Scientist: A tyrosine on one helix of our target, an HNH endonuclease domain-containing protein, offers both an aromatic face and a hydroxyl to a 67-residue minibinder.

The target is: MNNYELTKFIQSRNESHSDEVIINHIENITKRESLIEYRELLLTYSEPRCFYTNATLVEGKSKVVVDHFIPWSFVHSGNLWNFVLTTPSLNSRKGSKLPSNEYINKLFQRNELLTNVKDQNVREEFAKYKESTVEKLYGYAEINGFQTGWTP

The starting binder is: MDLEKEVEKLSPEEVEKIIVAILKAAEEHGLYLSDNKNLKTRKAALLLLLRMAEDIMGEDPEKFFKQ

Co-folded model of the target and the binder:
């Protein structure tokens, strides 16, 4: 943050109830992430395969991680529809890049399977899910400046 | 409404209030959006969030200016 008015805004706070609201909202967003529960749901209801390569994921929890399809730095998501299984090495190589857009349809097919499971926690995760939301979030991440076209 | 012109008129305090309002509205739609601190100005972040609010959430951007 280079020189626009946020720093002066914070420094000039004599009457601001809004400072506390802004800070609390940001903290609540960042504290809502828990990947362990989502990893277990994905392992329960899908085959243990890397989303990007289809390779069988090896036994042991340390070799299976959850990746944010649309990066966490753009969407601080506790949403199962944005989570895929992969390896630690691929997750690290992807970083904050967007997967190639060919993976968007693969994500939609995966999510359709999850919407059909008989599990209330999974159904609640998809209650407000739309494929168009994912397409639009992907596009806005690209406009923000996230690199696209990542492949394993 | 010309969102770019309206955003340019805002004080820094108004910009941050509207950003928070948009982030709260997004939670009601099941989205936990970044406030886009990677962008060079807070007005750029606000403009992106206003366009996302209209396009993704169906919210009228004018609602956020009446905070």
């Amino acid at each position: 943050m280079n020189n626009y008015e946020l720093t002066k805004f914070i420094q000039s706070r004599n009457e601001s109830h809004s400072d506390e609201v802004i800070i609390n909202h940001i903290e609540n967003i960042t504290k809502r992430e828990s990947l362990i529960e989502y990893r277990e749901l994905l392992l329960t209801y899908s085959e243990p395969r890397c989303f990007y390569t289809n390779a069988t994921l090896v036994e042991g929890k340390s070799k299976v991680v959850v990746d944010h399809f649309i990066p966490w730095s753009f969407v601080h998501s506790g949403n199962l529809w944005n989570f895929v299984l992969t390896t630690p090495s691929l997750n690290s190589r992807k970083g904050s890049k967007l997967p190639s857009n060919e993976y968007i349809n693969k994500l939609f097919q995966r999510n359709e399977l999850l919407t059909n499971v008989k599990d209330q926690n999974v159904r609640e995760e998809f209650a407000k899910y739309k494929e168009s939301t994912v397409e639009k979030l992907y596009g806005y991440a690209e406009i923000n400046g996230f690199q696209t076209g990542w492949t394993p | 409404m010309d969102l770019e012109k309206e955003v340019e008129k805002l004080s820094p305090e108004e910009v941050e209030k509207i950003i928070v309002a948009i982030l709260k509205a997004a939670e009601e739609h099941g989205l936990y959006l970044s406030d886009n601190k990677n962008l060079k100005t807070r007005k750029a972040a606000l403009l992106l969030l206003l366009r996302m609010a209209e396009d993704i959430m169906g919210e009228d951007p004018e609602k956020f200016f009446k905070q």

Colleague: That is the target's Tyr140, which meets binder helix 3, while a binder loop follows the target's Phe74 and His76. All structures and outcomes here are computed predictions, untested by experiment. Edits apply to the template, the best binder so far, and residues numbered above 67 are always the target's.

Scientist: In the binder loop, Leu31 contacts Trp81 and Thr133, Tyr32 pairs backbones with His76, and Asn36 hydrogen-bonds to Asn144. Leu50, in helix 3, has no steady contact. Should we consider L31I/Y32I/N36M/L50A a downgrade?

Colleague: No, a predicted upgrade, and it becomes the template. The binder shifts: Ile31 only grazes the target, Ile32 keeps His76 and adds Ser77, Met36 rests against Phe74, and Asn38 gains a bond to Asn144's backbone. The loop may fit better, though no single edit can claim the credit.

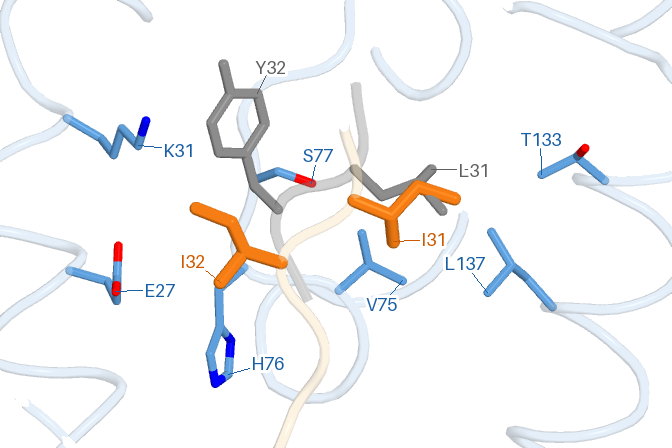
Y32I/L31I near target His76, Ser77 and Thr133, with old side chains gray, new ones orange and target residues blue. These views use one predicted model apiece and draw its polar contacts as dashes; a bond that most other predictions lack is treated as absent in the text.

Scientist: Binder Glu28's backbone bonds to Lys128, Leu33 grazes Phe74, Asp55 bonds to Lys136 and Tyr140, and Glu16 lacks a steady partner. Is E16D/E28A/L33Y/D55F worse at binding?

Colleague: Yes, it is predicted to be far worse, with no reliable placement. Phenylalanine cannot reproduce Asp55's side-chain hydrogen bond to Tyr140, which may contribute.

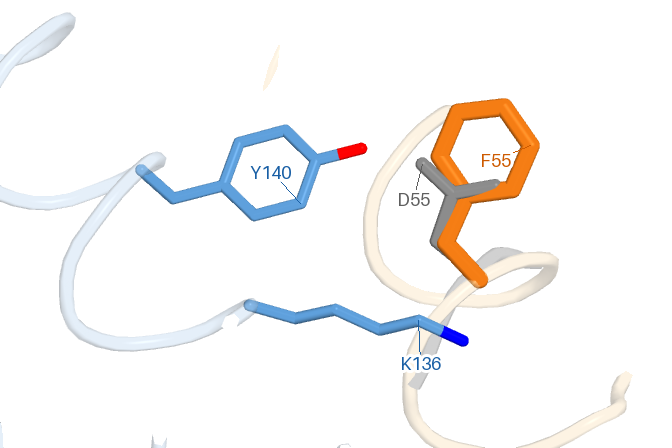
D55F overlaid on the template's pose, beside target Lys136 and Tyr140.

Scientist: E28W/I32Y/N38H/L48T changes Glu28 by Lys128, Ile32 on His76, Asn38 bonded to Asn144, and Leu48 against Tyr140 and Asn144. Is its effect on affinity positive, negative or null?

Colleague: Strongly negative, as modelled. Trp28 and Tyr32 keep backbone bonds in a shifted pose, but His38 loses the bond to Asn144's side chain. Thr48 bonds to Asn144 and leaves Tyr140, perhaps costing nonpolar burial.

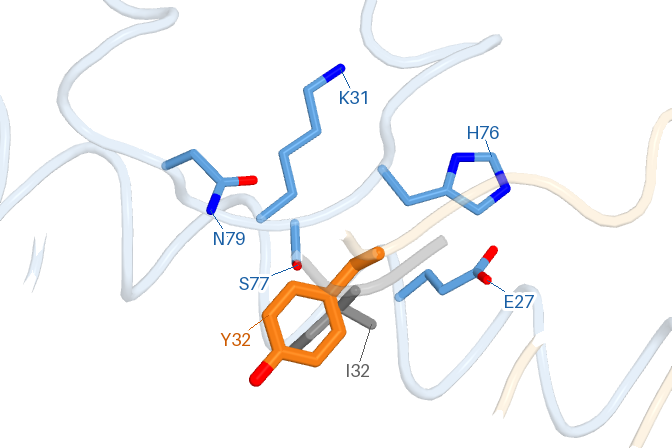
I32Y near target His76, Ser77 and Asn79.

Scientist: Binder Ile32, Ser34 and Asn38 bond to His76, Phe74 and Asn144 respectively, and Ile56 lies against Lys136, Leu137 and Tyr140. Is I32A/S34R/N38D/I56F a downgrade?

Colleague: Yes, a large predicted downgrade, without a dependable pose. Alanine may supply too little surface, while arginine and phenylalanine may crowd their sites.

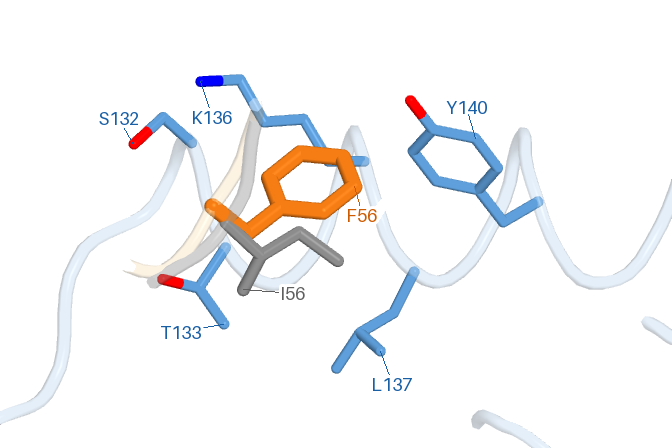
I56F overlaid on the template's pose, near target Lys136, Leu137 and Tyr140.

Scientist: Binder Leu33, Lys37 and Arg51 only brush target Phe74, Glu20 and Tyr140 respectively, and Glu16 holds nothing steadily. Does E16Q/L33I/K37A/R51L bind worse?

Colleague: Yes, far worse by prediction. Gln16 reaches target Val21 and Ile22, and Leu51 meets Tyr140, but the binder moves, losing bonds to Lys128 and Asn144's side chain. The new packing apparently cannot compensate.

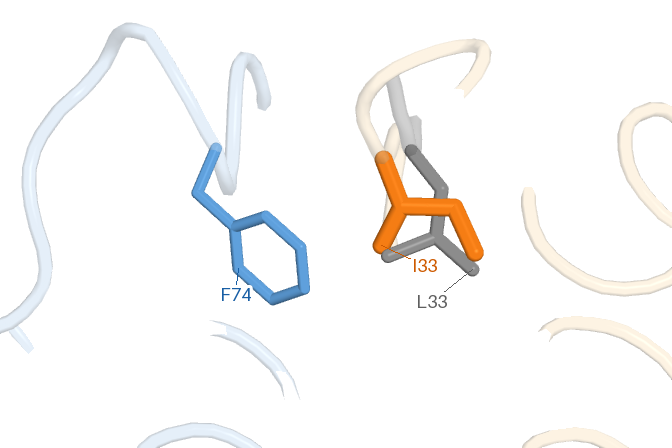
L33I beside target Phe74, with the old binder overlaid on the new pose.

Scientist: Ala25, in binder helix 2, makes no lasting target contact. Is A25V positive, negative or null for affinity?

Colleague: Positive in the predictions, so this candidate becomes the template. Val25 has no steady contact either, and Glu28's bond to Lys128 disappears, so contacts don't explain the gain. Valine might improve the binder's internal packing.

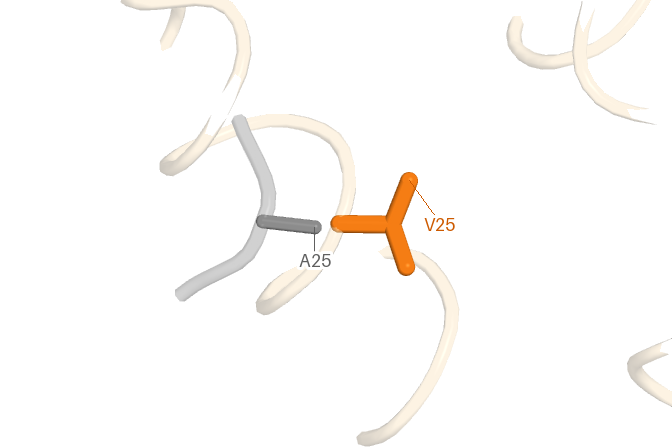
A25V, with no target residue close enough to draw.

Scientist: The binder loop's Leu39 leans on Asn144. Should L39E count as a downgrade?

Colleague: Yes, a steep computed downgrade, with no trustworthy placement. Replacing a nonpolar contact with a carboxylate probably carries a cost for stripping water from the charge.

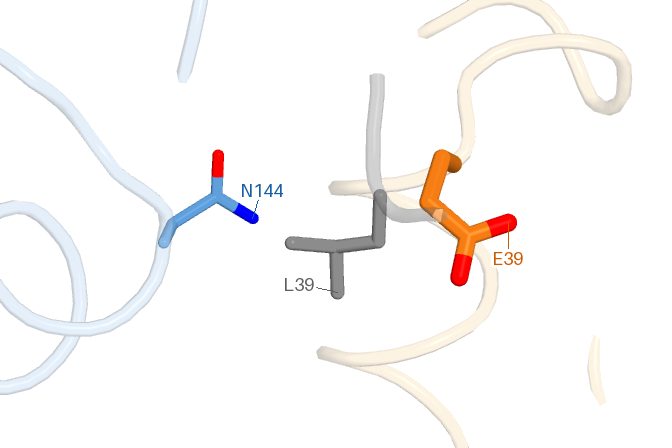
L39E overlaid on the template's pose, beside target Asn144.

Scientist: Binder Ser34 sits against Phe74 and pairs with its backbone. Is S34H worse at binding?

Colleague: Yes, it is expected to be much worse. His34 retains the backbone bond but lies against Ser73 and His76 instead. The pose moves, and Asn38 loses its bond to Asn144's side chain, suggesting that bulk here displaces the loop.

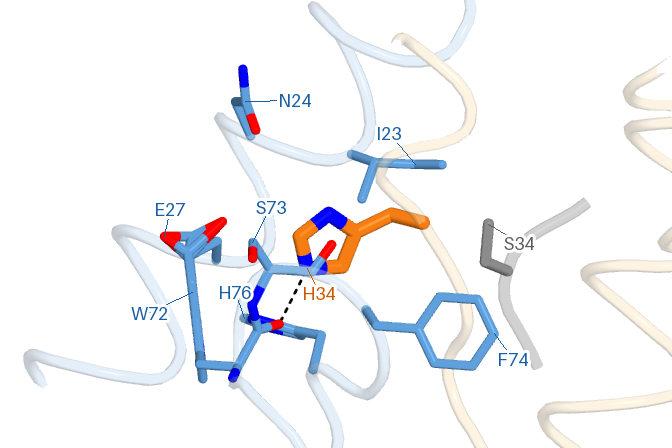
S34H near target Ser73, Phe74 and His76.

Scientist: Binder Ile31 skims Val75, Met36 and Met52 touch Phe74, and Leu48 and Met52 touch Tyr140. Is I31R/M36L/L48I/M52S positive, negative or null?

Colleague: Heavily negative, by prediction, and the pose is uncertain. Serine is probably too short to span both aromatic rings as Met52 does, though the other edits may contribute.

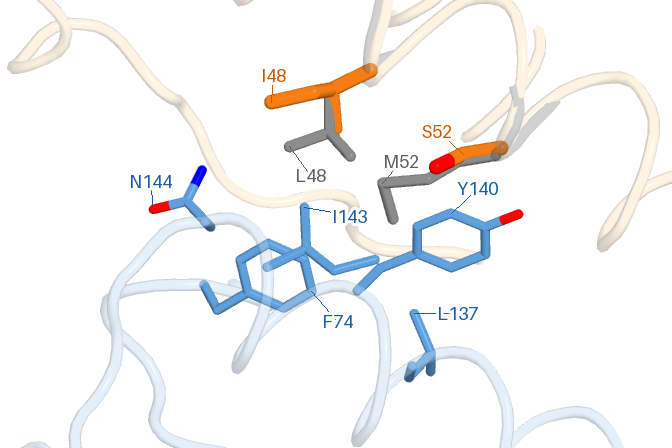
L48I/M52S overlaid on the template's pose, near target Phe74, Tyr140 and Asn144.

Scientist: S34K/L39Q/L48F/M52L replaces Ser34 on Phe74, Leu39 on Asn144, and Leu48 and Met52 on Tyr140. Is that a downgrade?

Colleague: Yes, a large one as modelled. Phe48 adds Phe74 and Ile143, and the loop backbone gains bonds to Asn144. However, Lys34 and Leu52 stop packing against Phe74, Gln39 hardly reaches the target, and Asn38 loses its Asn144 bonds. Those losses seem to dominate.

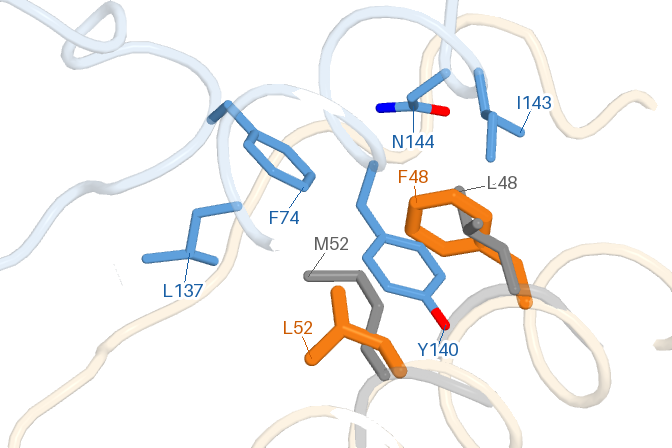
L48F/M52L near target Phe74, Tyr140 and Ile143.

Scientist: Binder Ile31 brushes Thr133, Ser34 and Met52 meet Phe74, and Ile56 meets Leu137. Does I31T/S34H/M52K/I56Y bind worse?

Colleague: Yes, far worse in the predictions, with no convincing pose. S34H is already unfavorable alone, and Lys52 may add an unwelcome charge between aromatic rings.

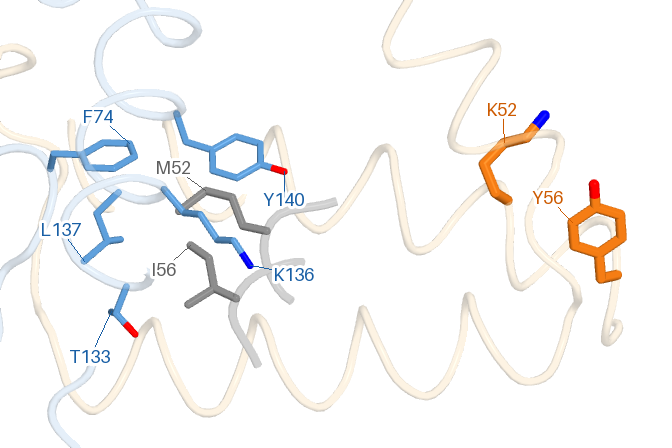
I56Y/M52K overlaid on the template's pose, near target Phe74, Leu137 and Tyr140.

Scientist: Binder Leu33 grazes Phe74, while Met52, Asp55 and Ile56 gather around Tyr140. Is L33D/M52Y/D55E/I56T positive, negative or null?

Colleague: The computed effect is sharply negative, and no clear placement emerges. Asp33 and Thr56 may be too polar for this largely nonpolar patch.

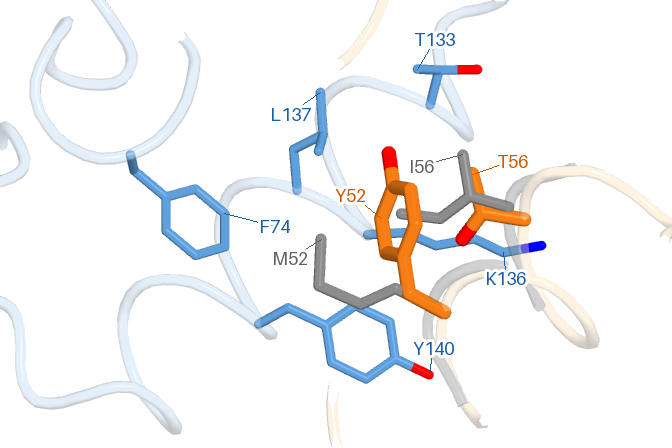
M52Y/I56T overlaid on the template's pose, near target Phe74, Leu137 and Tyr140.

Scientist: Thr41, in the binder loop, has no steady target partner. Is T41S a downgrade?

Colleague: No, essentially a lateral move by prediction, and the template stays. Ser41 has no partner either, so the missing methyl probably matters little.

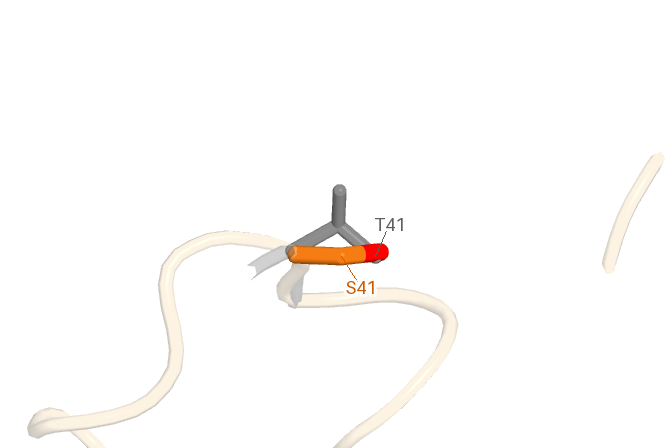
T41S, with the old binder overlaid on the new pose and no target residue near enough to draw.

Scientist: Binder Ile32 nestles against His76 and Ser77, bonding to both through its backbone. Is I32L worse at binding?

Colleague: Yes, it is predicted to be worse. Leu32 keeps the same contacts, so they don't explain it. Isoleucine's branching near the backbone may favor the extended shape that pairing needs.

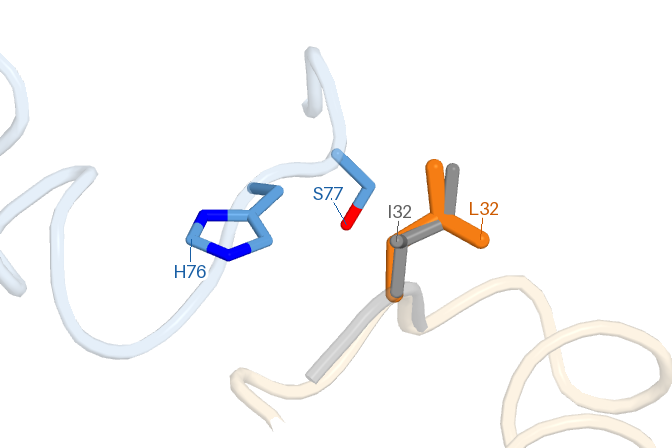
I32L beside target His76 and Ser77.

Scientist: M36H/N38H/R51M/I56V alters Met36 on Phe74, Asn38 bonded to Asn144, Arg51 skimming Tyr140, and Ile56 against Lys136. Positive, negative or null?

Colleague: Strongly negative, as computed. The binder shifts, with His36 still on Phe74 and Met51 against Tyr140. His38 touches Asn144 without hydrogen bonding, and the shorter Val56 misses Lys136, either of which could matter.

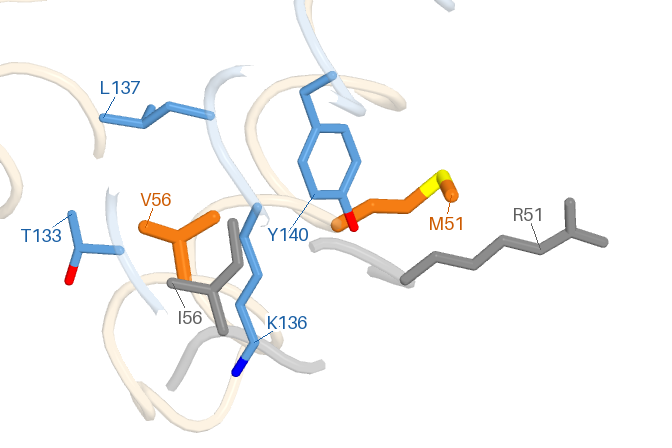
I56V/R51M near target Lys136, Leu137 and Tyr140.

Scientist: Binder Ile32, Met36 and Leu39 rest on His76, Phe74 and Asn144 respectively, and Asp55 forms a salt bridge with Lys136. Is I32F/M36S/L39T/D55Y a downgrade?

Colleague: Yes, a major predicted downgrade, lacking a reliable pose. Likely causes include the lost charge pair and the smaller side chains at 36 and 39.

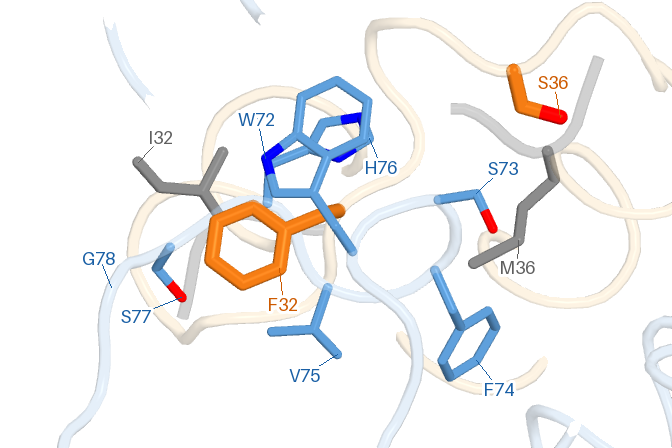
I32F/M36S overlaid on the template's pose, near target Phe74, His76 and Ser77.

Scientist: Binder Glu8 and Leu49 lack steady target contacts, unlike Ile32 on His76 and Met36 on Phe74. Does E8D/I32D/M36H/L49A bind worse?

Colleague: Yes, much worse as modelled, and its placement is doubtful. Aspartate may forfeit Ile32's packing, while Ala49 could loosen the binder's fold.

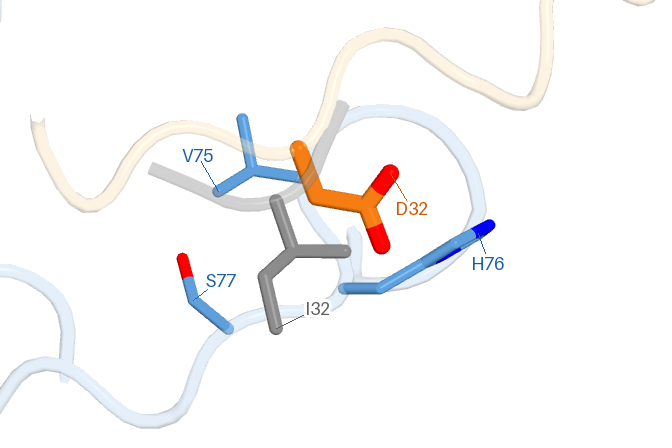
I32D overlaid on the template's pose, near target Val75, His76 and Ser77.

Scientist: I32R/L48F/M52L/I56Q replaces Ile32 on His76, plus Leu48, Met52 and Ile56 around Tyr140. Is the effect positive, negative or null?

Colleague: Very negative, by prediction, with no dependable pose. The candidate may disturb the loop's contacts and the helix's nonpolar face together.

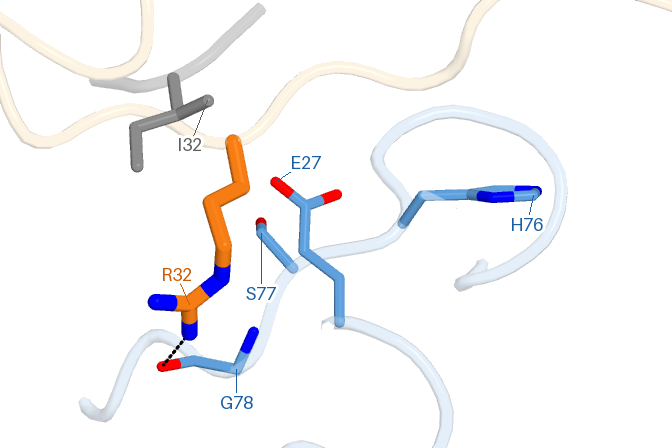
I32R near target Glu27, His76 and Ser77.

Scientist: Binder Ile32 and Ser34 pair with His76 and Phe74, Leu48 presses on Tyr140, and Arg51 brushes it. Should I32F/S34E/L48F/R51Y count as a downgrade?

Colleague: Yes, a severe computed downgrade, and the pose is unresolved. The larger side chains may obstruct the close approach that backbone pairing requires.

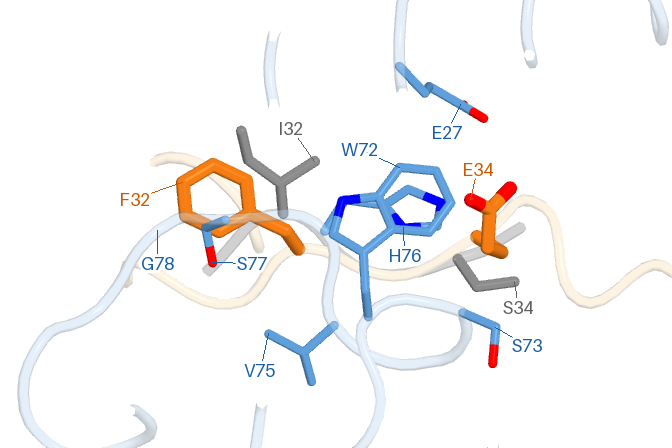
I32F/S34E overlaid on the template's pose, near target Ser73, His76 and Ser77.

Scientist: Which candidate is best overall?

Colleague: The one carrying A25V/L31I/Y32I/N36M/L50A, predicted to be far better than the start, with a confidently modelled interface.

Its sequence is: MDLEKEVEKLSPEEVEKIIVAILKVAEEHGIILSDMKNLKTRKAALLLLARMAEDIMGEDPEKFFKQ

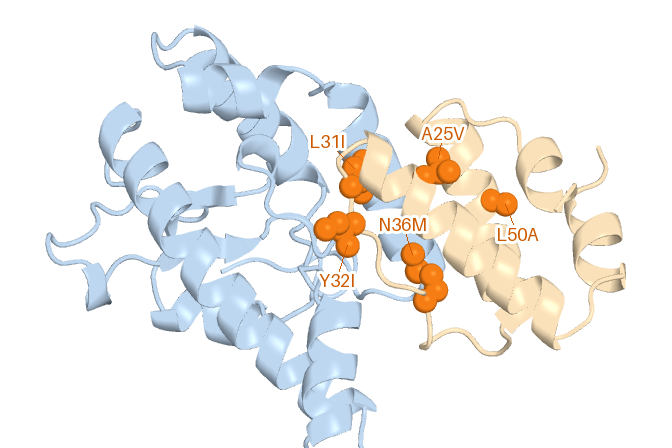
The final complex, with the target pale blue, the binder pale orange and side chains that differ from the start as orange spheres.

Scientist: What does this target want from a binder?

Colleague: The predictions favor a loop that pairs backbones with target Phe74 and His76, with isoleucine over leucine at binder position 32 and a small serine at 34. They also favor leucine over glutamate at 39, beside target Asn144, and valine over alanine at 25, outside the interface.

Support for the rest comes from combined edits and is less certain. It points to binder Met36 on Phe74, Asn38 hydrogen-bonding to Asn144, nonpolar Leu48, Met52 and Ile56 around Tyr140, and Asp55 pairing with Lys136 and Tyr140. The predictions argue against crowding the loop, making that nonpolar helix face polar, or trading Asn38's hydrogen bonds for extra packing.